# Fitting a nanobody to the helical surface of FlgN

A small helical alanine, with only a methyl group to offer, lay beneath the nanobody at its site on FlgN from Gaiella occulta. Other alanines, a short loop and a run of acidic side chains surrounded it.

Target sequence: MGQDVSAAALAGHLASQVELQRKLLSLAHAEEEALRRGDLRALRTITAEQEGAVLDGARLERARADEALRLCEQLGLGPDASAAELAAALPGDEGDGLEQAAAELRALVAELLDLNRRNRSLIEQELGTIDHLVRGVILGQASRTDDARALPPAPPRLVDREA

Starting nanobody: QVQLVESGGGLVQAGGSLRLSCAASGFILGDGVLRWYRQAPGKEREWVAAILGSGDRGYYADSVKGRFTISRDNAKNTVYLQMNSLKPEDTAVYYCNVSQTDPLYRFHKYWGQGTQVTVSA

Predicted complex (target, then binder):
Amino acid sequence: MGQDVSAAALAGHLASQVELQRKLLSLAHAEEEALRRGDLRALRTITAEQEGAVLDGARLERARADEALRLCEQLGLGPDASAAELAAALPGDEGDGLEQAAAELRALVAELLDLNRRNRSLIEQELGTIDHLVRGVILGQASRTDDARALPPAPPRLVDREA
Amino acid sequence: QVQLVESGGGLVQAGGSLRLSCAASGFILGDGVLRWYRQAPGKEREWVAAILGSGDRGYYADSVKGRFTISRDNAKNTVYLQMNSLKPEDTAVYYCNVSQTDPLYRFHKYWGQGTQVTVSA
């Protein structure tokens, strides 16, 4: 009995990653809108959903990495083989799904990174506005009490992720 | 705008050799996976060989291992199939195929029109 070489499991894991990235992109768009209108309740809901999706993403990435390593071993490739290299080593067009999913993932991740950078910028603008208002109150308070207390450092970022 | 043009087919006696060429225009081979397929009359199209446009290692179907060699010359934007020790079973139309992702992350596949290889007993 010989071993069958197949990309189907890896393609399935990549397809799941594509769907997750689409969900994350949708959440990032909703986050942008909520930030622009100051909708803190929507932001709380979106952040909770984002946290769940991040955990799902870690699980999916572990499954993808495990299957990619297994496939590399079966094909006699180094453990860091690209989707294109895996596709070249697979017979016929069995690697087409890998190449297509990898290309789609790259596009989604690039778009998500750009949107997250924009959302981080919006959060920093909101926090800067609040910080300016707080400094105004503290400076007025310090003028009366003759005590110049420094404002605390900028708060932590609301979203701390990299693609 | 993208074209793949195969050449080098013909009639050869068993045991002979042919070299197929596939010239690409409208894109750069170094970004893709380069493949040869063949289709004999009345049979399904079958994969023969593959190489990365950026690599030197060829991958082959079991039926042609040790007899066929895929290669590429990126300066000429051309992929080759050197076919040695040809058998009548190798008689088919041979097709060049390239797949790649463009700078906008879109996946594309391109096919040539094919070149006939006939191996006489």

All structures and binding effects here were predicted from computer models, not measured. Numbering is sequential along each chain and follows no antibody scheme.

At the start, binder V33, A50, L52 and Y59 gathered around that alanine, target A88, while framework residues Y37 and W47 met the target loop at G92. CDR3 lay along the target helix from D96 to A107. Each mutant was compared with the parent sequence, meaning the best design up to that point.

## R35E, Y59F, T101K and Y105F

The mutant carrying R35E, Y59F, T101K and Y105F ranked far lower than the starting sequence. It had no reliable binding pose, so its contacts were unknown. In the parent sequence, CDR1 residue R35 formed salt bridges with target D96 and E99, and a glutamate there would probably repel both. The other substitutions may also have contributed, since binder Y59, T101 and Y105 all rested on the target.

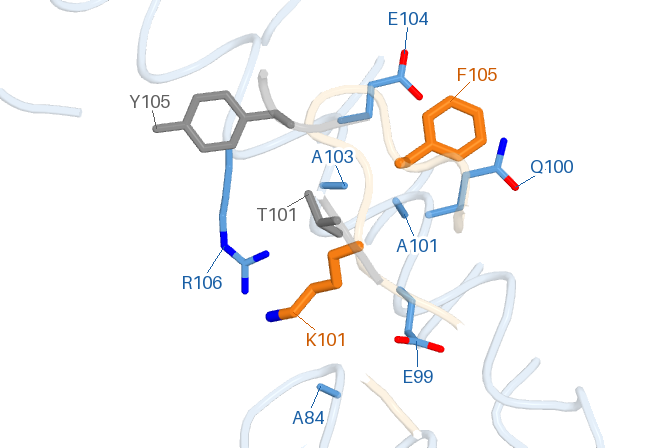
Binder Y105F and T101K near target E99, A103 and R106, with old side chains gray, new ones orange and target residues blue. Here and below, any dashes link polar atoms that lie close in one sampled model; some don't hold up in repeat predictions, and the text doesn't count them.

## V33M, R57L, Y59F and K109Y

Predicted affinity was much lower with V33M, R57L, Y59F and K109Y, and the nanobody could not be placed with confidence. K109Y removed the charge that had paired with target D96, while R57L removed a hydrogen-bond donor to the backbone of target G76. Methionine may also have been too long where binder V33 met target A84 and A88.

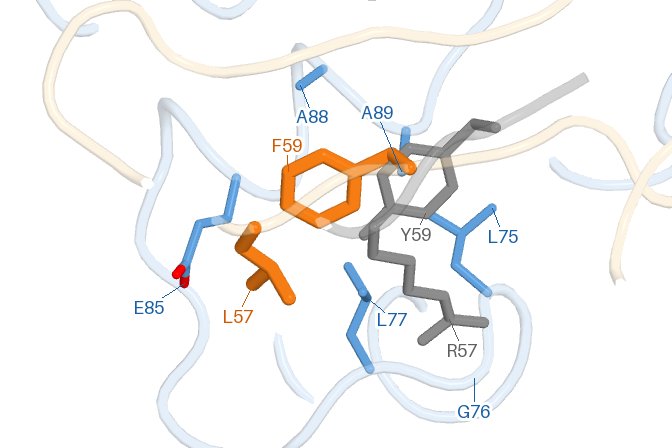
Binder Y59F and R57L beside target G76, L77, A88 and A89.

## V33K and F107K

Introducing V33K and F107K gave a far lower rank and no dependable model of the complex. Lysine might seem suited to an acidic target, but binder V33 had faced alanines, and F107 had lain against target E99 and Q100. Both positions probably needed packing surface more than charge.

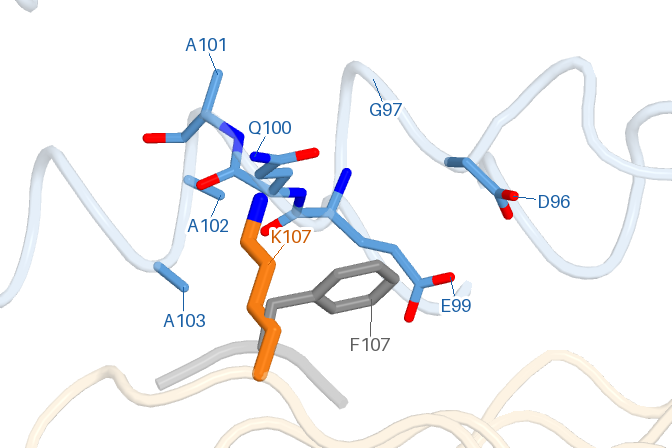
Binder F107K with target D96, E99, Q100 and A103.

## L104A

The single CDR3 substitution L104A ranked higher and entered the parent sequence. Neither leucine nor alanine touched the target consistently. Elsewhere, binder F107 gained packing against target D96, and binder R35 lost its salt bridge to that residue. The smaller side chain may have let the loop settle differently, though the contacts gave no clear explanation.

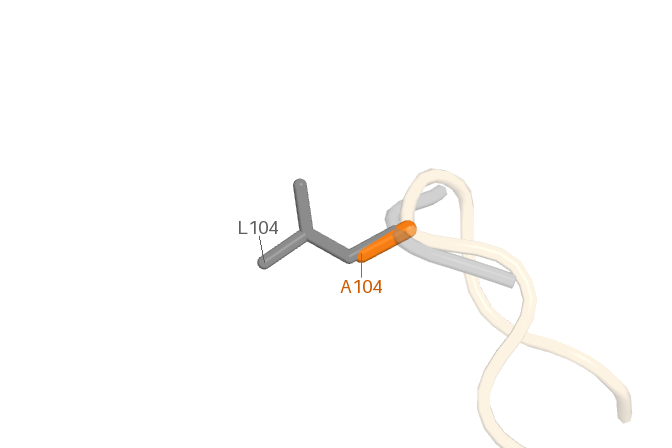
Binder L104A, with no target residue close enough to draw.

## S99H and F107K

With S99H and F107K, the mutant ranked far below the new parent sequence, and its placement was uncertain. Binder S99 had hydrogen-bonded to target E99, an arrangement that a bulkier histidine might not reproduce. The ring at binder position 107 was lost at the same time, so neither substitution could be blamed alone.

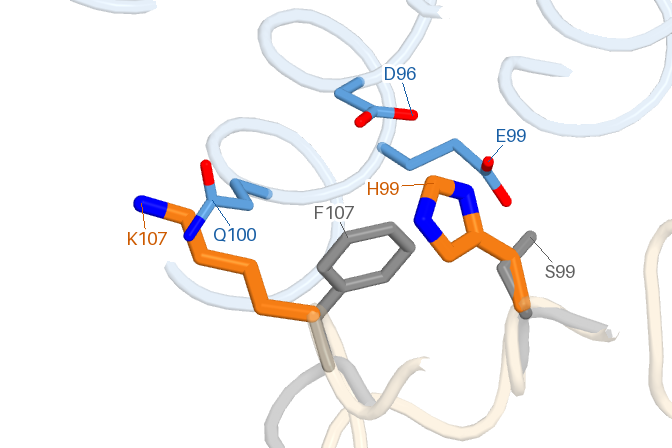
Binder S99H and F107K alongside target D96, E99 and Q100.

## L52Y, T101S, Y105A and F107M

Together, L52Y, T101S, Y105A and F107M lowered predicted affinity sharply, leaving no trustworthy pose. The CDR3 substitutions trimmed or reshaped side chains that had covered the target helix: T101 on target A103, Y105 on R106 and A107, and F107 on D96, E99 and Q100. Lost packing was a plausible cause, as was crowding from the new CDR2 tyrosine near target A84 and E85.

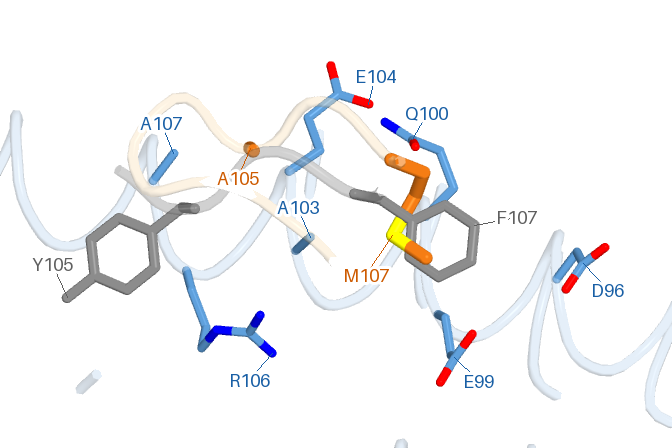
Binder Y105A and F107M along target D96, E99, Q100, R106 and A107.

## L29S and F107H

The pair L29S and F107H gave higher predicted affinity, and both were carried forward. Position 29 in CDR1 made no lasting contact before or after. Binder H107 still packed against target E99 and Q100 but reached A103 in place of D96, suggesting that another flat ring could fill the role.

Elsewhere, binder D31 took over from V33 against target A84, V33 reached target E99, and binder W47 met target L90. The gain could have come from either substitution.

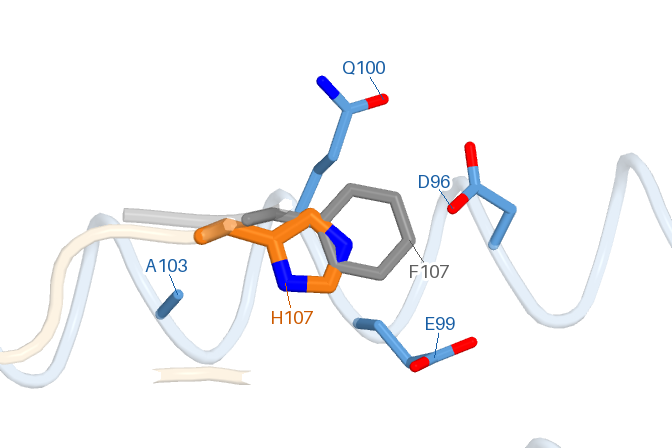
Binder F107H with target D96, E99, Q100 and A103.

## D56S

D56S left the rank essentially unchanged and was not kept. This CDR2 position had no stable target contact with either side chain, which may explain why removing a negative charge mattered little even against an acidic site.

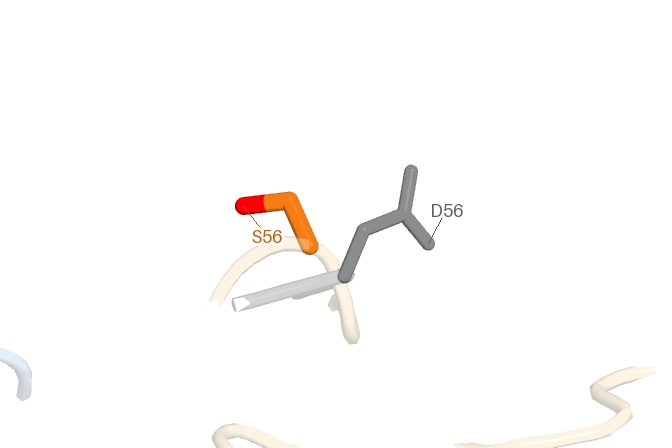
Binder D56S, with no target residue within drawing range.

## G30S, L52H, T101V and H107F

The combination of G30S, L52H, T101V and H107F ranked higher and became the parent sequence. Binder H52 kept leucine's contacts with target A84 and E85 but not A88. V101 stayed on target A103, replacing threonine's hydroxyl with a methyl that may better suit an alanine. The restored F107 regained target D96 and gave up A103.

Position 30 remained out of steady contact, but its neighbor D31 traded packing on target A84 for a hydrogen bond to target S82. Binder V33 returned to A84, and binder R35 moved its backbone hydrogen bond from target A87 to G92. With so much changing, the result did not show that phenylalanine was better than histidine at 107.

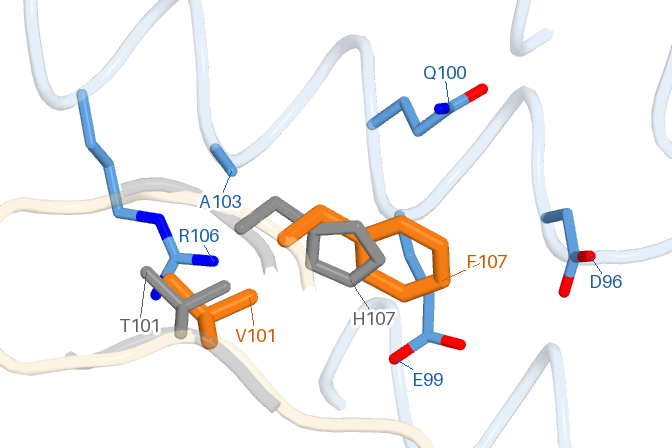
Binder H107F and T101V near target D96, E99, Q100 and A103.

## R35F, R57A, S99G and F107R

A far lower rank followed R35F, R57A, S99G and F107R, with no convincing bound arrangement. Binder R57 had by then only grazed target L75 and G76, making the other losses likelier causes. These were the side chains of R35 and S99, which had hydrogen-bonded to target G92 and E99 respectively, and the ring of F107.

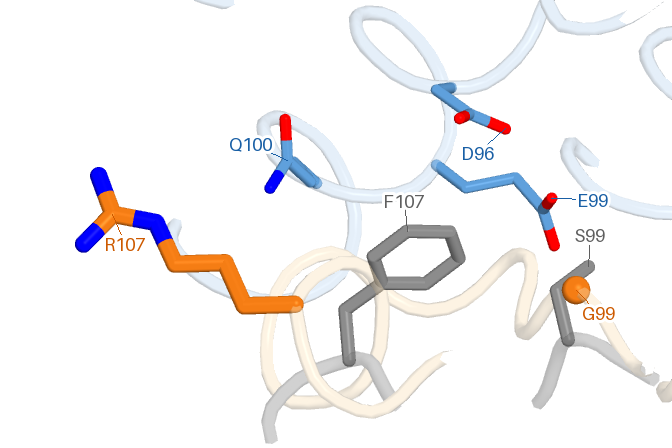
Binder F107R and S99G beside target D96, E99 and Q100.

## V101I and K109R

Predicted affinity was lower after V101I and K109R. Binder I101 still touched target A103, and R109 preserved the salt bridge to target D96. Binder F107, however, lost its packing on D96, while R35 gained a salt bridge with target E99. The larger side chains may have disturbed a close fit despite keeping the same chemistry.

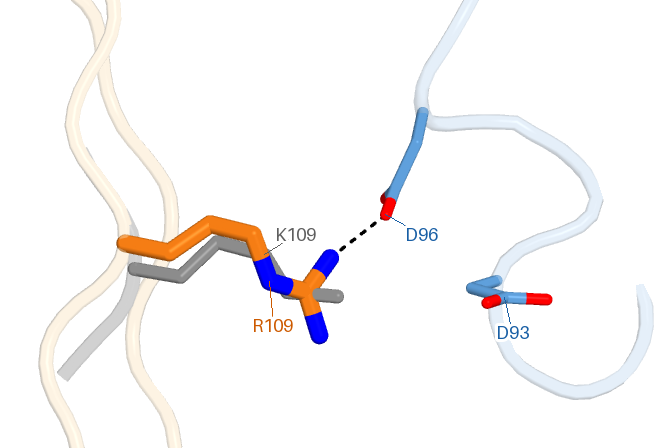
Binder K109R with target D93 and D96.

## I51V, Y59D, F107S and K109S

The I51V, Y59D, F107S and K109S mutant ranked much lower, and its binding geometry was unresolved. Binder I51 had only brushed target A88, but Y59D put a charge where a ring had covered target A88 and A89. The serines removed both the ring and the positive charge that had met target D96, so both helical patches probably suffered.

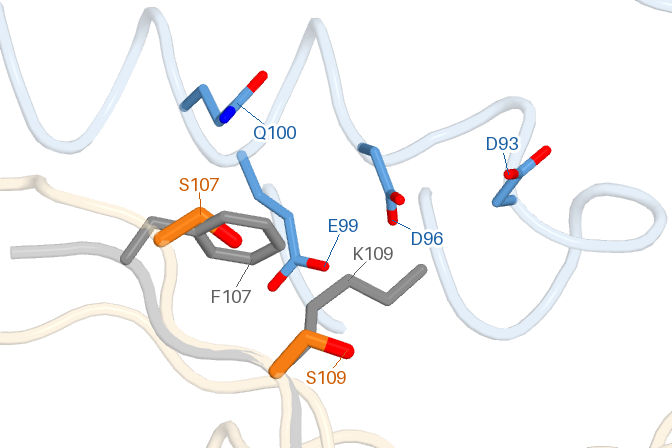
Binder F107S and K109S near target D93, D96, E99 and Q100.

## D56S on the updated parent sequence

In this newer background, D56S ranked about level with the parent sequence and was again left out. Neither aspartate nor serine engaged the target steadily, consistent with a position outside the working interface.

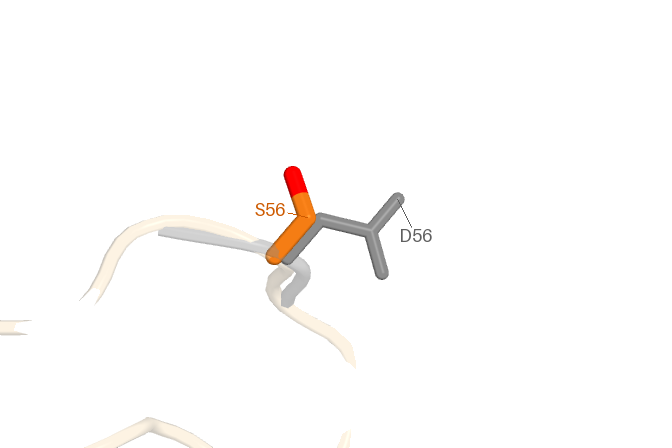
Binder D56S in the updated parent sequence, with no target residue near enough to show.

## Y105R and F107V

Y105R with F107V made predicted affinity far lower, and no reliable pose emerged. Binder Y105 had rested against target R106 and A107, where an arginine could face repulsion from R106. Valine was probably too short to replace the ring of F107 across target D96, E99 and Q100.

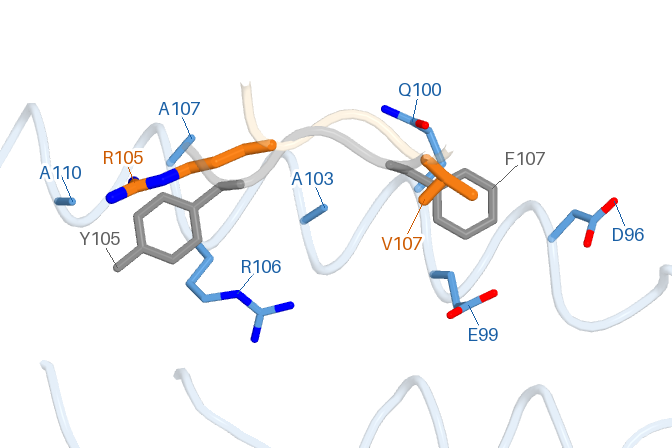
Binder Y105R and F107V along target D96, E99, Q100, R106 and A107.

## D31V, A50V, Y59F and Y105F

The mutant with D31V, A50V, Y59F and Y105F ranked far lower and could not be confidently positioned. D31V removed the hydrogen-bond partner of target S82, and A50V added bulk against target A88. Both tyrosines kept their rings but lost their hydroxyls. Every mutant containing Y59F or Y105F fared poorly, yet neither substitution was tested alone, so the value of those hydroxyls remained unknown.

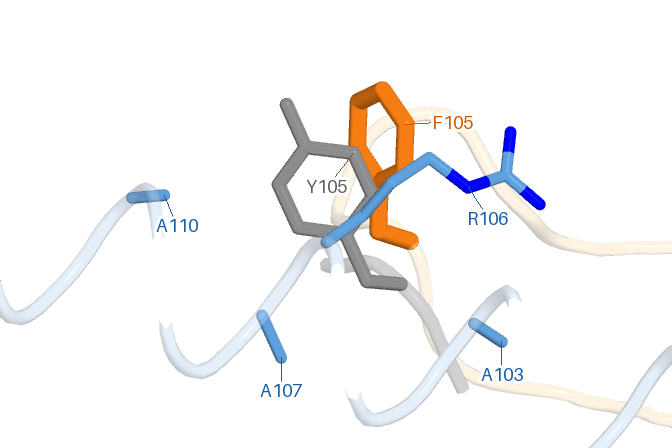
Binder Y105F beside target A103, R106, A107 and A110.

## The resulting design and what FlgN favors

The best design came from the G30S, L52H, T101V and H107F mutant. It ranked far higher than the start and had a confidently predicted interface. Its net substitutions were L29S, G30S, L52H, T101V and L104A, with position 107 back at phenylalanine.

Final nanobody: QVQLVESGGGLVQAGGSLRLSCAASGFISSDGVLRWYRQAPGKEREWVAAIHGSGDRGYYADSVKGRFTISRDNAKNTVYLQMNSLKPEDTAVYYCNVSQVDPAYRFHKYWGQGTQVTVSA

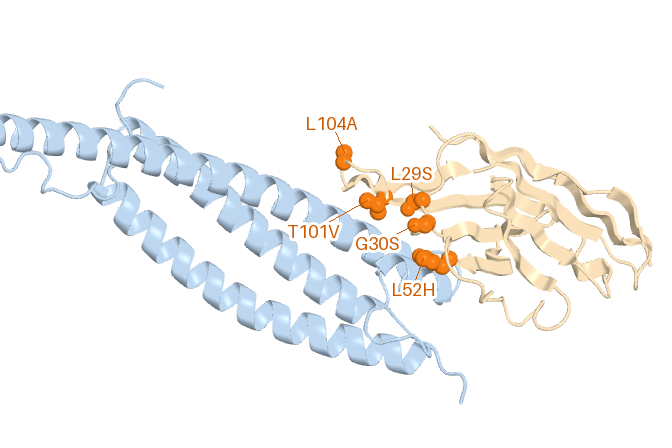
The whole final complex, with the target pale blue, the binder pale orange and side chains that differ from the start as orange spheres.

The predictions favored compact nonpolar side chains at binder V33 and A50, with the rings of H52 and Y59 beside them, over the alanine-rich patch around target A84 and A88. Binder W47 covered target P91 and G92, while binder R35 and D31 hydrogen-bonded to the target's G92 backbone and S82 respectively.

Along CDR3, they favored a small hydrogen-bonding serine at 99 for target E99, valine at 101 for A103, tyrosine at 105 for R106 and A107, and lysine at 109 for D96. Binder position 107 accepted a flat ring, either phenylalanine or histidine, over target E99 and Q100. Alanine at binder position 104 was the only improvement isolated by a single substitution, although it made no steady contact.

The predictions disfavored mutants that put charges at packing positions, removed the ring at 107, replaced R35 or K109, or enlarged the small side chains facing target alanines. Because those substitutions came in groups, each warning remains an inference.